# Side-chain replacements in a minibinder against adenylyl-sulfate kinase

The starting design was a 64-residue minibinder that laid two helices against an adenylyl-sulfate kinase from Alphaproteobacteria. All structures and all changes in binding described here were computed, not measured.

Target sequence: MPCSKLFQSRQKGPKSMVIWMTGLSGAGKSTVADVIVEKLKPNLPELVLLDGDTIRELFGQSLDYSEKSRVIQVERLRTMAKLLAEQGLVVIVTVLYCHPDLMAWNRENIPGYFEVYMDIPLDVAKKRDVKGLYEKAARGEMPNVVGIDIPWYGPENPDLRIEGDNGDSPEDFADLIIAACPRLKNALRKNG

Starting design: MISKEEKKKIREELKFLAFVLRILLAQARRNVKNPEKKEYAKELIKILEKLLRKVERRLERIER

Here is the predicted structure of the unmutated complex.
Amino acid sequence: MPCSKLFQSRQKGPKSMVIWMTGLSGAGKSTVADVIVEKLKPNLPELVLLDGDTIRELFGQSLDYSEKSRVIQVERLRTMAKLLAEQGLVVIVTVLYCHPDLMAWNRENIPGYFEVYMDIPLDVAKKRDVKGLYEKAARGEMPNVVGIDIPWYGPENPDLRIEGDNGDSPEDFADLIIAACPRLKNALRKNG
Amino acid sequence: MISKEEKKKIREELKFLAFVLRILLAQARRNVKNPEKKEYAKELIKILEKLLRKVERRLERIER
């Protein structure tokens, strides 16, 4: 509220938008977000990416991976995204942890909120095991793994659900997201 | 109209926004070195610098 009051005359443009991308480890969130940024950067310079892993590192790894800490991480990301969008930026957020209460708050409080679910089944995520997390959890060497000792709360009503295990490329997924968001689609089609 | 508690919240929010803007600026400045990203990065830097100046001026006033 106070920051938006400070910049209200500058942030009243029609342009605010937050694309919130969530999904299990290995679903392709960051890769697809990078492709979107690459495709749109010539015509949408106000596009910025808030990558959950990067933001966690920038806060000095002050949060562990417990469910309580994951809630705090989402609350940080949504606050950053809201404040940046209120300044007229178009914000992409990539973050794994998802909970109905957190998503409900986002939808109620973030203007221009668009929720993308990079959906892979839990058993597919376990088989991909791109960071070795599920194997370590099975050996008792890794606590706080979403889908093992922390429940996975996949979004039930996202604005766009992408089946991340259908064999399509990150470019195909990026194209689906861009096509689903008129603000992004219009930026891609601007040639001059 | 602004209580001490509200002023403290505004200050913390502005510090947080300034921190975020500086991170994004650092990333954009690195992207200027990439020919494919150069023009986008230059435009983003202009936007972010303008925003950061506004935040810094507000912080200076509040801290007085």

On binder helix 1, F16, L17, F19, V20, I23 and L24 covered a largely hydrophobic patch formed by target V48, L58, F59, T79, M80, L83 and L84. Binder E13 and L14 met target C3 and L6.

On helix 2, binder K37 formed a salt bridge with target E38, while binder Y40, E43, L44 and I47 lay along target K41, P45, E46 and V48. Binder L51 rested on target Q87 and L89, and binder K54, V55 and R58 reached the target's N-terminal L6 and F7. This design was the first running best.

## 1. F16->W

With F16->W in helix 1, recognition of the target was predicted to deteriorate sharply. The phenylalanine had sat against target F59, T79 and M80, whereas the tryptophan candidate could not be placed reliably. The larger double ring may have been too bulky for that space. The starting design remained the running best.

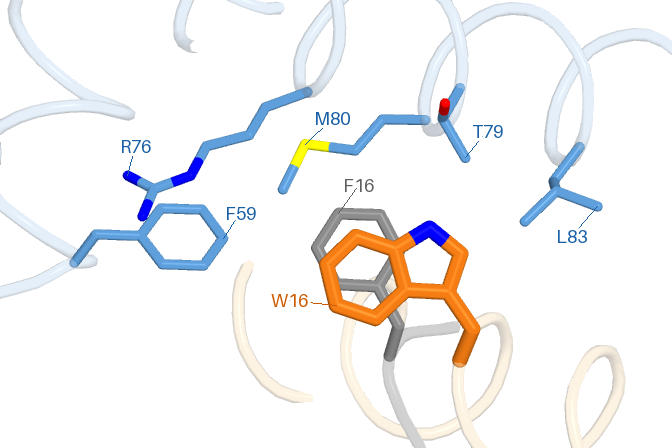
F16->W near target F59, T79 and M80, with the old side chain gray, the new one orange and target residues blue. Here and below, any dashes link polar atoms that lie close in one sampled model; the text counts only contacts that most of the models share.

## 2. I10->M and R58->I

I10->M with R58->I: predicted binding deteriorated versus the running best. In helix 1, I10 had made no consistent contact, and methionine reached target C3 and L6. In helix 2, position 58 traded target L6 for F7. Binder L24 also lost target V48, so the new N-terminal contacts may not have made up for poorer seating on the hydrophobic patch. Neither replacement was kept.

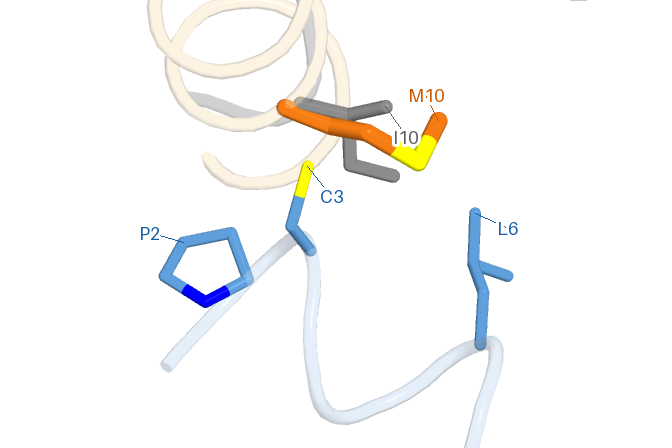
I10->M near target P2, C3 and L6, with the old binder overlaid on the new pose.

## 3. Q27->N and E36->Q

The modelled binding of the candidate with Q27->N and E36->Q paralleled that of the running best. Binder Q27, in helix 1, had only grazed target T54, and the shorter asparagine made no lasting contact. Position 36, in helix 2, engaged the target with neither side chain. Both sites appeared peripheral, and the replacements were not carried forward.

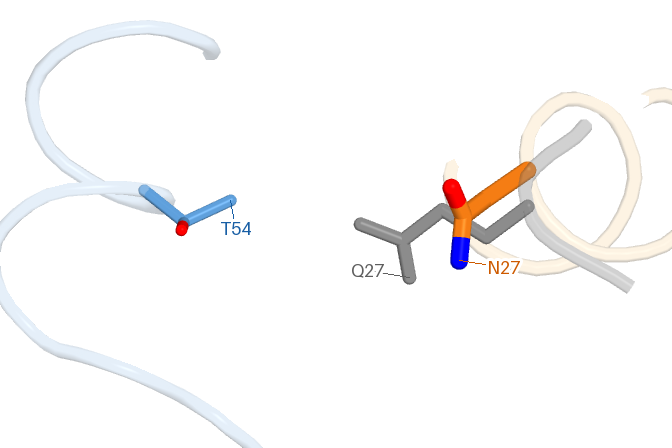
Q27->N beside target T54.

## 4. L17->V and R58->Y

The prediction was that L17->V with R58->Y greatly weakened binding. Binder L17 had leaned on target L83 from helix 1, and binder R58 on target L6 from helix 2. Afterwards, no dependable arrangement of the complex emerged. Valine is shorter than leucine and less suited to a helix, which could have mattered, but its effect could not be separated from the tyrosine's. Both were dropped.

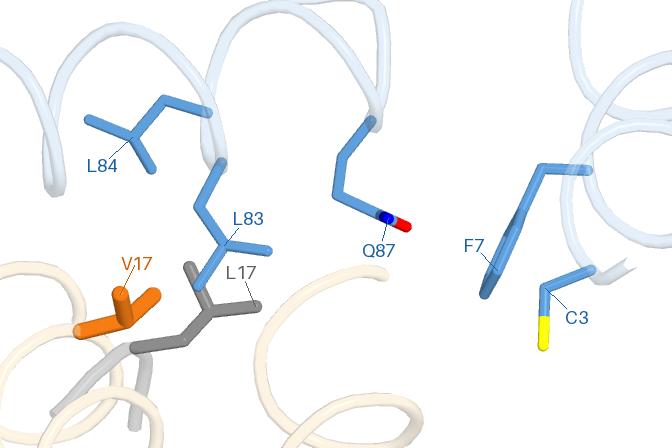
L17->V among target C3, F7, L83, L84 and Q87.

## 5. L21->A

The computed interaction between the target and the L21->A candidate suffered badly. Binder L21, in helix 1, had only brushed target L84, yet trimming it to a methyl group left the binder's placement uncertain. So light a contact did not explain so large a loss, though the leucine's bulk may have supported neighbouring side chains. Leucine stayed.

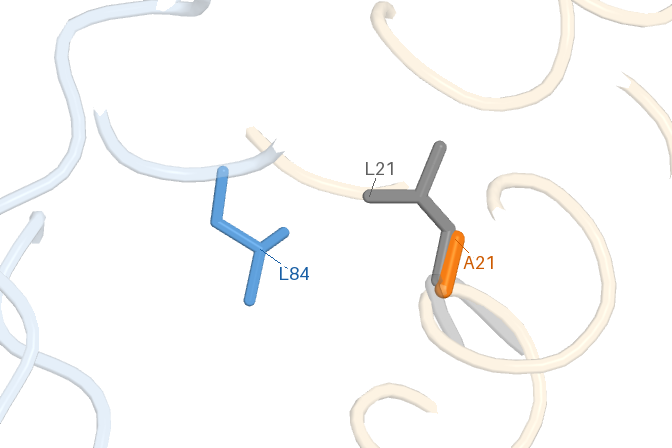
L21->A beside target L84.

## 6. E13->Q

Once E13->Q was made, recognition of the target was expected to deteriorate. The helix 1 glutamate had touched target C3, while glutamine found no stable partner. The binder also shifted, and its L24 came away from target V48. Because the two side chains are similar in size, the lost negative charge was a plausible cause, although no salt bridge from this position to the target had been seen. The running best was unchanged.

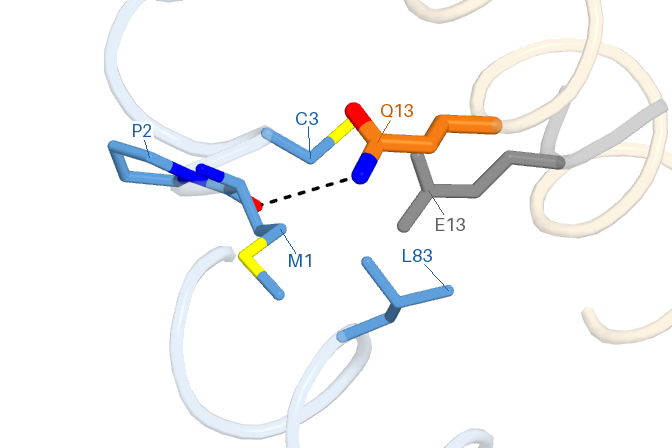
E13->Q near target M1, P2, C3 and L83.

## 7. I23->W

I23->W: predicted binding improved greatly over the running best. From helix 1, isoleucine had reached only target L58. Tryptophan kept that contact and spread across target L50, T54, I55 and M80, while binder Y40 gained target P42. The broad indole ring probably filled a mostly nonpolar hollow that isoleucine had left open. This candidate became the running best, and W23 was carried forward.

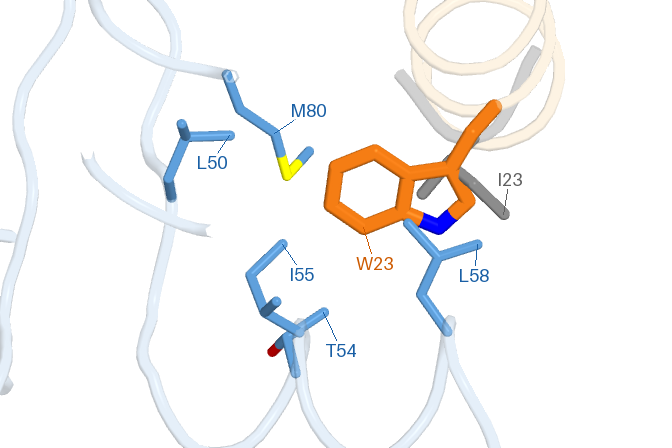
I23->W among target L50, T54, I55, L58 and M80.

## 8. F16->H and Y40->L

In modelled binding, the candidate with F16->H and Y40->L fell far short of the running best. Binder F16 had lain against target F59, T79 and M80, and binder Y40, in helix 2, against target K41 and P42. The new complex was too uncertain for contacts to be read. Histidine brought polarity to a greasy site and leucine removed a ring that could lie against proline, so either might have contributed. Neither was retained.

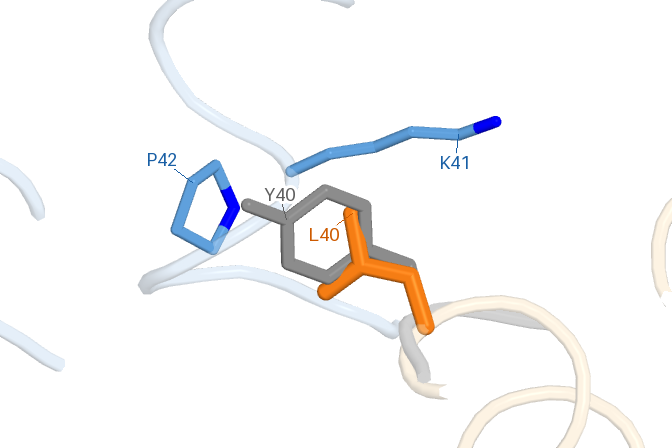
Y40->L near target K41 and P42, with the candidate overlaid on the earlier design's pose.

## 9. F16->W and Y40->S

F16->W with Y40->S was expected to weaken binding severely. Tryptophan held on to target F59 and M80 but not T79, and serine touched target P45 in place of K41 and P42. Binder E13 gained a hydrogen bond to the backbone of target C3, binder L14 also met that cysteine, and binder K37 regained its salt bridge with target E38.

However, binder L17, V20 and L24 lost target Q87, L84 and V48, respectively. Gains at the edges apparently could not offset looser central packing. The outcome agreed with candidate 1, though the serine may have shared the responsibility. Both replacements were discarded.

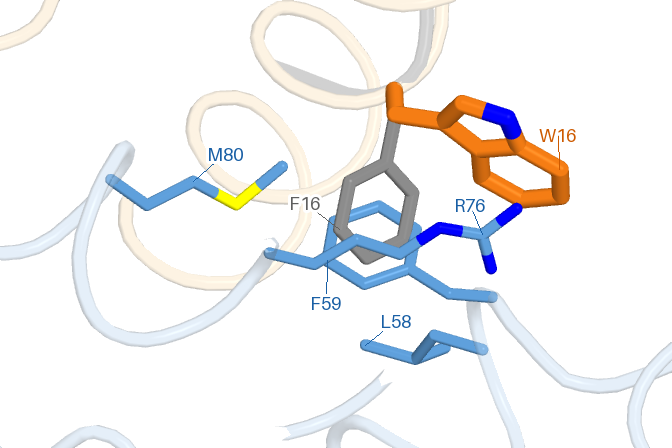
F16->W near target L58, F59, R76 and M80, with the old binder overlaid on the new pose.

## 10. I47->M

The predicted interaction between the target and the I47->M candidate suffered heavily. Binder I47, in helix 2, had nestled against the target loop at P45 and E46. With methionine, the binder had no trustworthy position. A compact, branched side chain may have fitted this loop better than a long, flexible one, and isoleucine was kept.

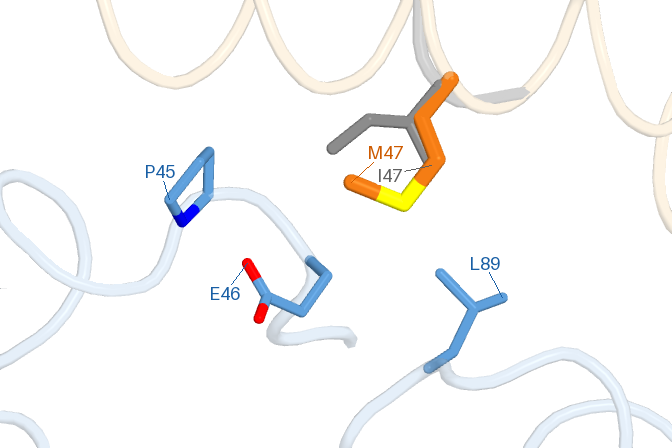
I47->M near target P45, E46 and L89, with the candidate overlaid on the earlier design's pose.

## 11. F16->M and L21->F

With F16->M and L21->F made together, recognition of the target was predicted to improve. Methionine preserved the contacts with target F59 and M80 and exchanged T79 for L83. At binder position 21, where leucine had merely skimmed target L84, phenylalanine settled against both L84 and Q87.

A flexible, nonpolar chain plausibly adapted to a site where tryptophan had fared poorly, and a gain from more bulk at position 21 would fit the earlier loss with alanine. Neither replacement was tried alone, so the credit belonged to the pair. Both joined W23 in the new running best.

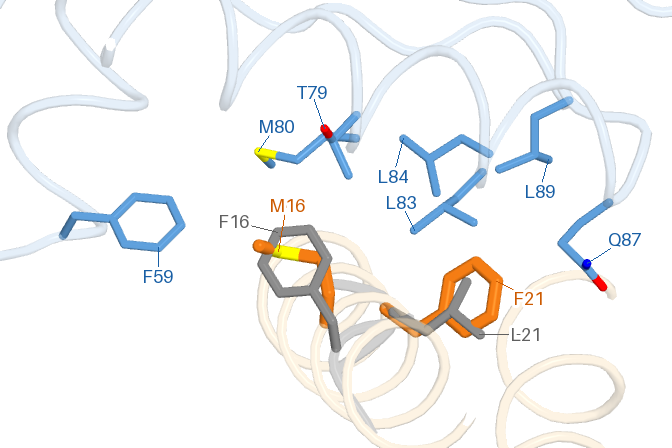
F16->M and L21->F among target F59, T79, M80, L83, L84 and Q87.

## 12. E13->I

E13->I: computed binding deteriorated steeply versus the running best. By now binder E13 lay against target L83, so a hydrophobic replacement might have seemed a natural match, but the candidate could not be positioned with confidence. Together with the glutamine result, this suggested that glutamate supplied something beyond packing, perhaps through its charge. E13 was retained.

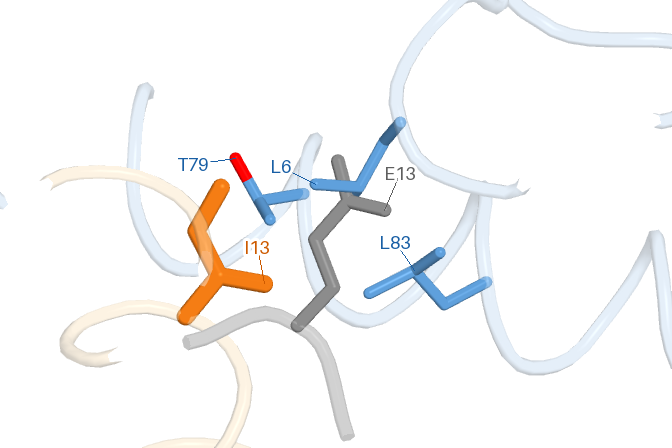
E13->I near target L6, T79 and L83.

## 13. A41->N

The A41->N candidate's predicted binding roughly matched that of the running best. Neither alanine nor asparagine at this helix 2 position made a persistent contact with the target. Binder L24 lost its contact with target L84, at no evident cost. The replacement was not adopted.

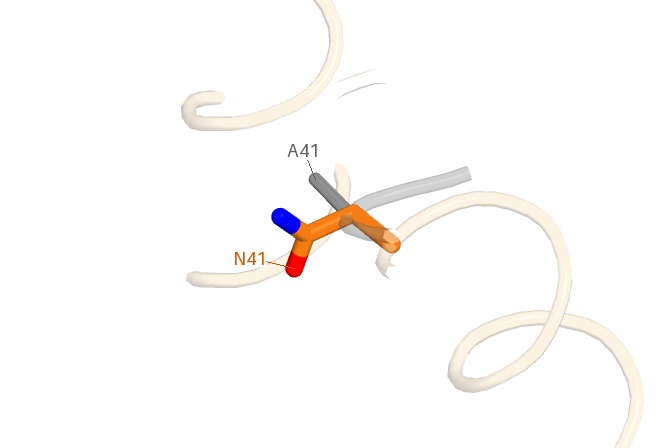
A41->N, with no target residue close enough to be drawn.

## 14. L24->F

The expectation from modelling was that L24->F weakened binding substantially. Phenylalanine touched the same target residues as leucine, V48 and L84, and binder I47 picked up target P45. However, the adjacent binder W23 lost target L50 and I55, and binder L51 lost target Q87. The larger ring may have propped helix 1 away from the surface and drawn the tryptophan partly out of its hollow. Leucine stayed.

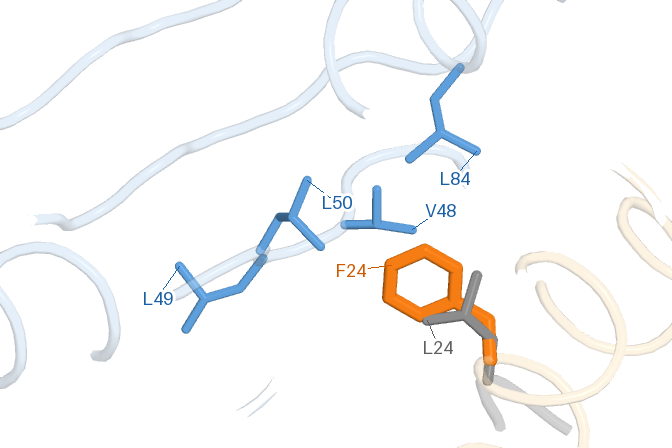
L24->F near target V48, L49, L50 and L84.

## 15. K7->R and M16->W

The modelled interaction between the target and the candidate with K7->R and M16->W suffered greatly. Binder K7, early in helix 1, had no regular target partner, while binder M16 had fitted against target F59, M80 and L83. No reliable complex was obtained afterwards. Crowding by tryptophan would be consistent with candidates 1 and 9, though an effect of the arginine could not be excluded. Neither replacement went forward.

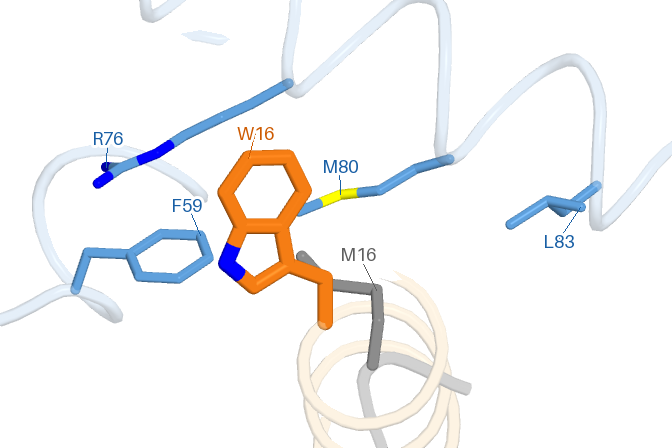
M16->W near target F59, R76, M80 and L83.

## 16. E13->L and I47->M

After E13->L and I47->M, recognition of the target was predicted to deteriorate drastically. In the running best, binder E13 met target L83, and binder I47 made only glancing contact with target E46 and L89. The candidate's placement was too doubtful to show what became of these contacts. I47->M had already fared poorly alone in an earlier design, but this pairing could not apportion the loss. Both were set aside.

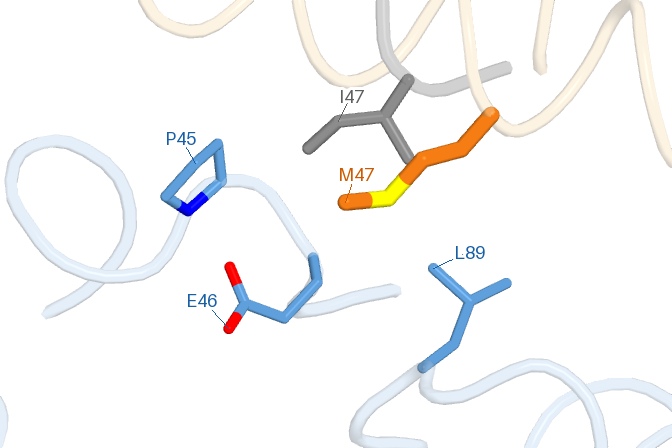
I47->M near target P45, E46 and L89.

## 17. E13->L

E13->L alone: predicted binding fell far below that of the running best. Where glutamate had rested on target L83, leucine left the binder without a well-defined position. Leucine favors helices, so the branching of isoleucine was unlikely to be the whole explanation for candidate 12. Loss of the negative charge was common to every replacement at this site, although the contacts did not reveal why it would matter. Glutamate was kept.

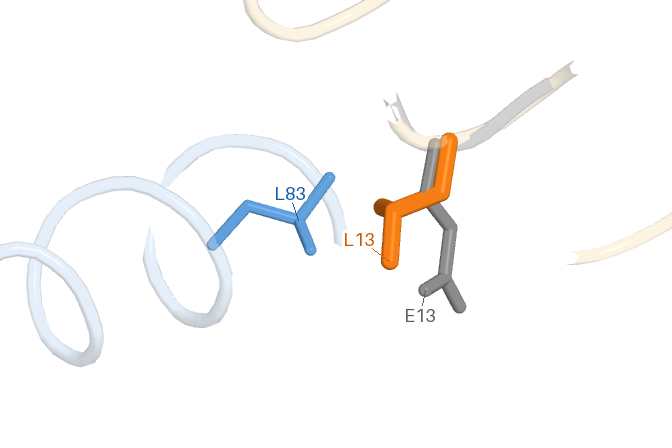
E13->L beside target L83, with the candidate overlaid on the earlier design's pose.

## The final design

The overall best was candidate 11, which carried F16->M, L21->F and I23->W. It was predicted to bind far better than the starting design, and its interface was modelled with confidence.

Final design: MISKEEKKKIREELKMLAFVFRWLLAQARRNVKNPEKKEYAKELIKILEKLLRKVERRLERIER

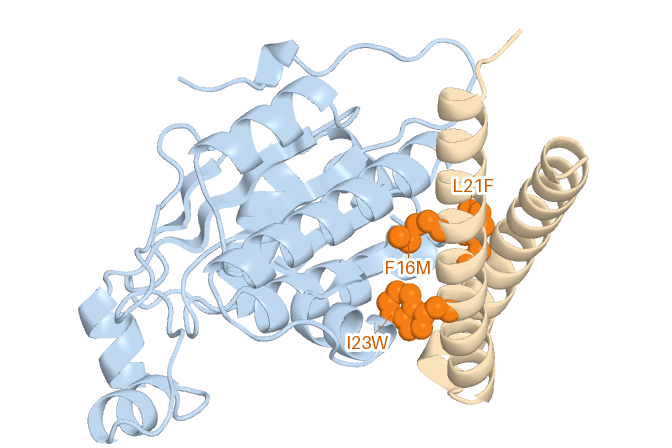
The final complex, with the target pale blue, the binder pale orange and the side chains that differ from the start as orange spheres.

## What this target wants from a binder

The predictions favored a closely fitted hydrophobic face on binder helix 1. The clearest preference was for tryptophan at position 23, which in the final design covered target L50, T54, I55 and L58. Flexible methionine at 16, against target F59, M80 and L83, and aromatic phenylalanine at 21, against target L84 and Q87, were favored as a pair. Nonpolar binder L17, F19, V20 and L24 completed this face, and glutamate was preferred at position 13 over every alternative tried. From helix 2, binder Y40 lay on target K41 and P42, binder E43 on target P45, and binder L51 on target Q87.

The predictions disfavored oversized rings at sites that were already filled, namely tryptophan at binder position 16 and phenylalanine at 24. They also disfavored alanine at 21, methionine in place of isoleucine at 47, and glutamine, isoleucine or leucine at 13. Replacements at binder positions 7, 10, 17, 40 and 58 appeared only in losing pairs, so their individual effects remained unresolved, while those at 27, 36 and 41 made little difference. Overall, added bulk was favored where it reached more of the target's hydrophobic patch without loosening the contacts around it.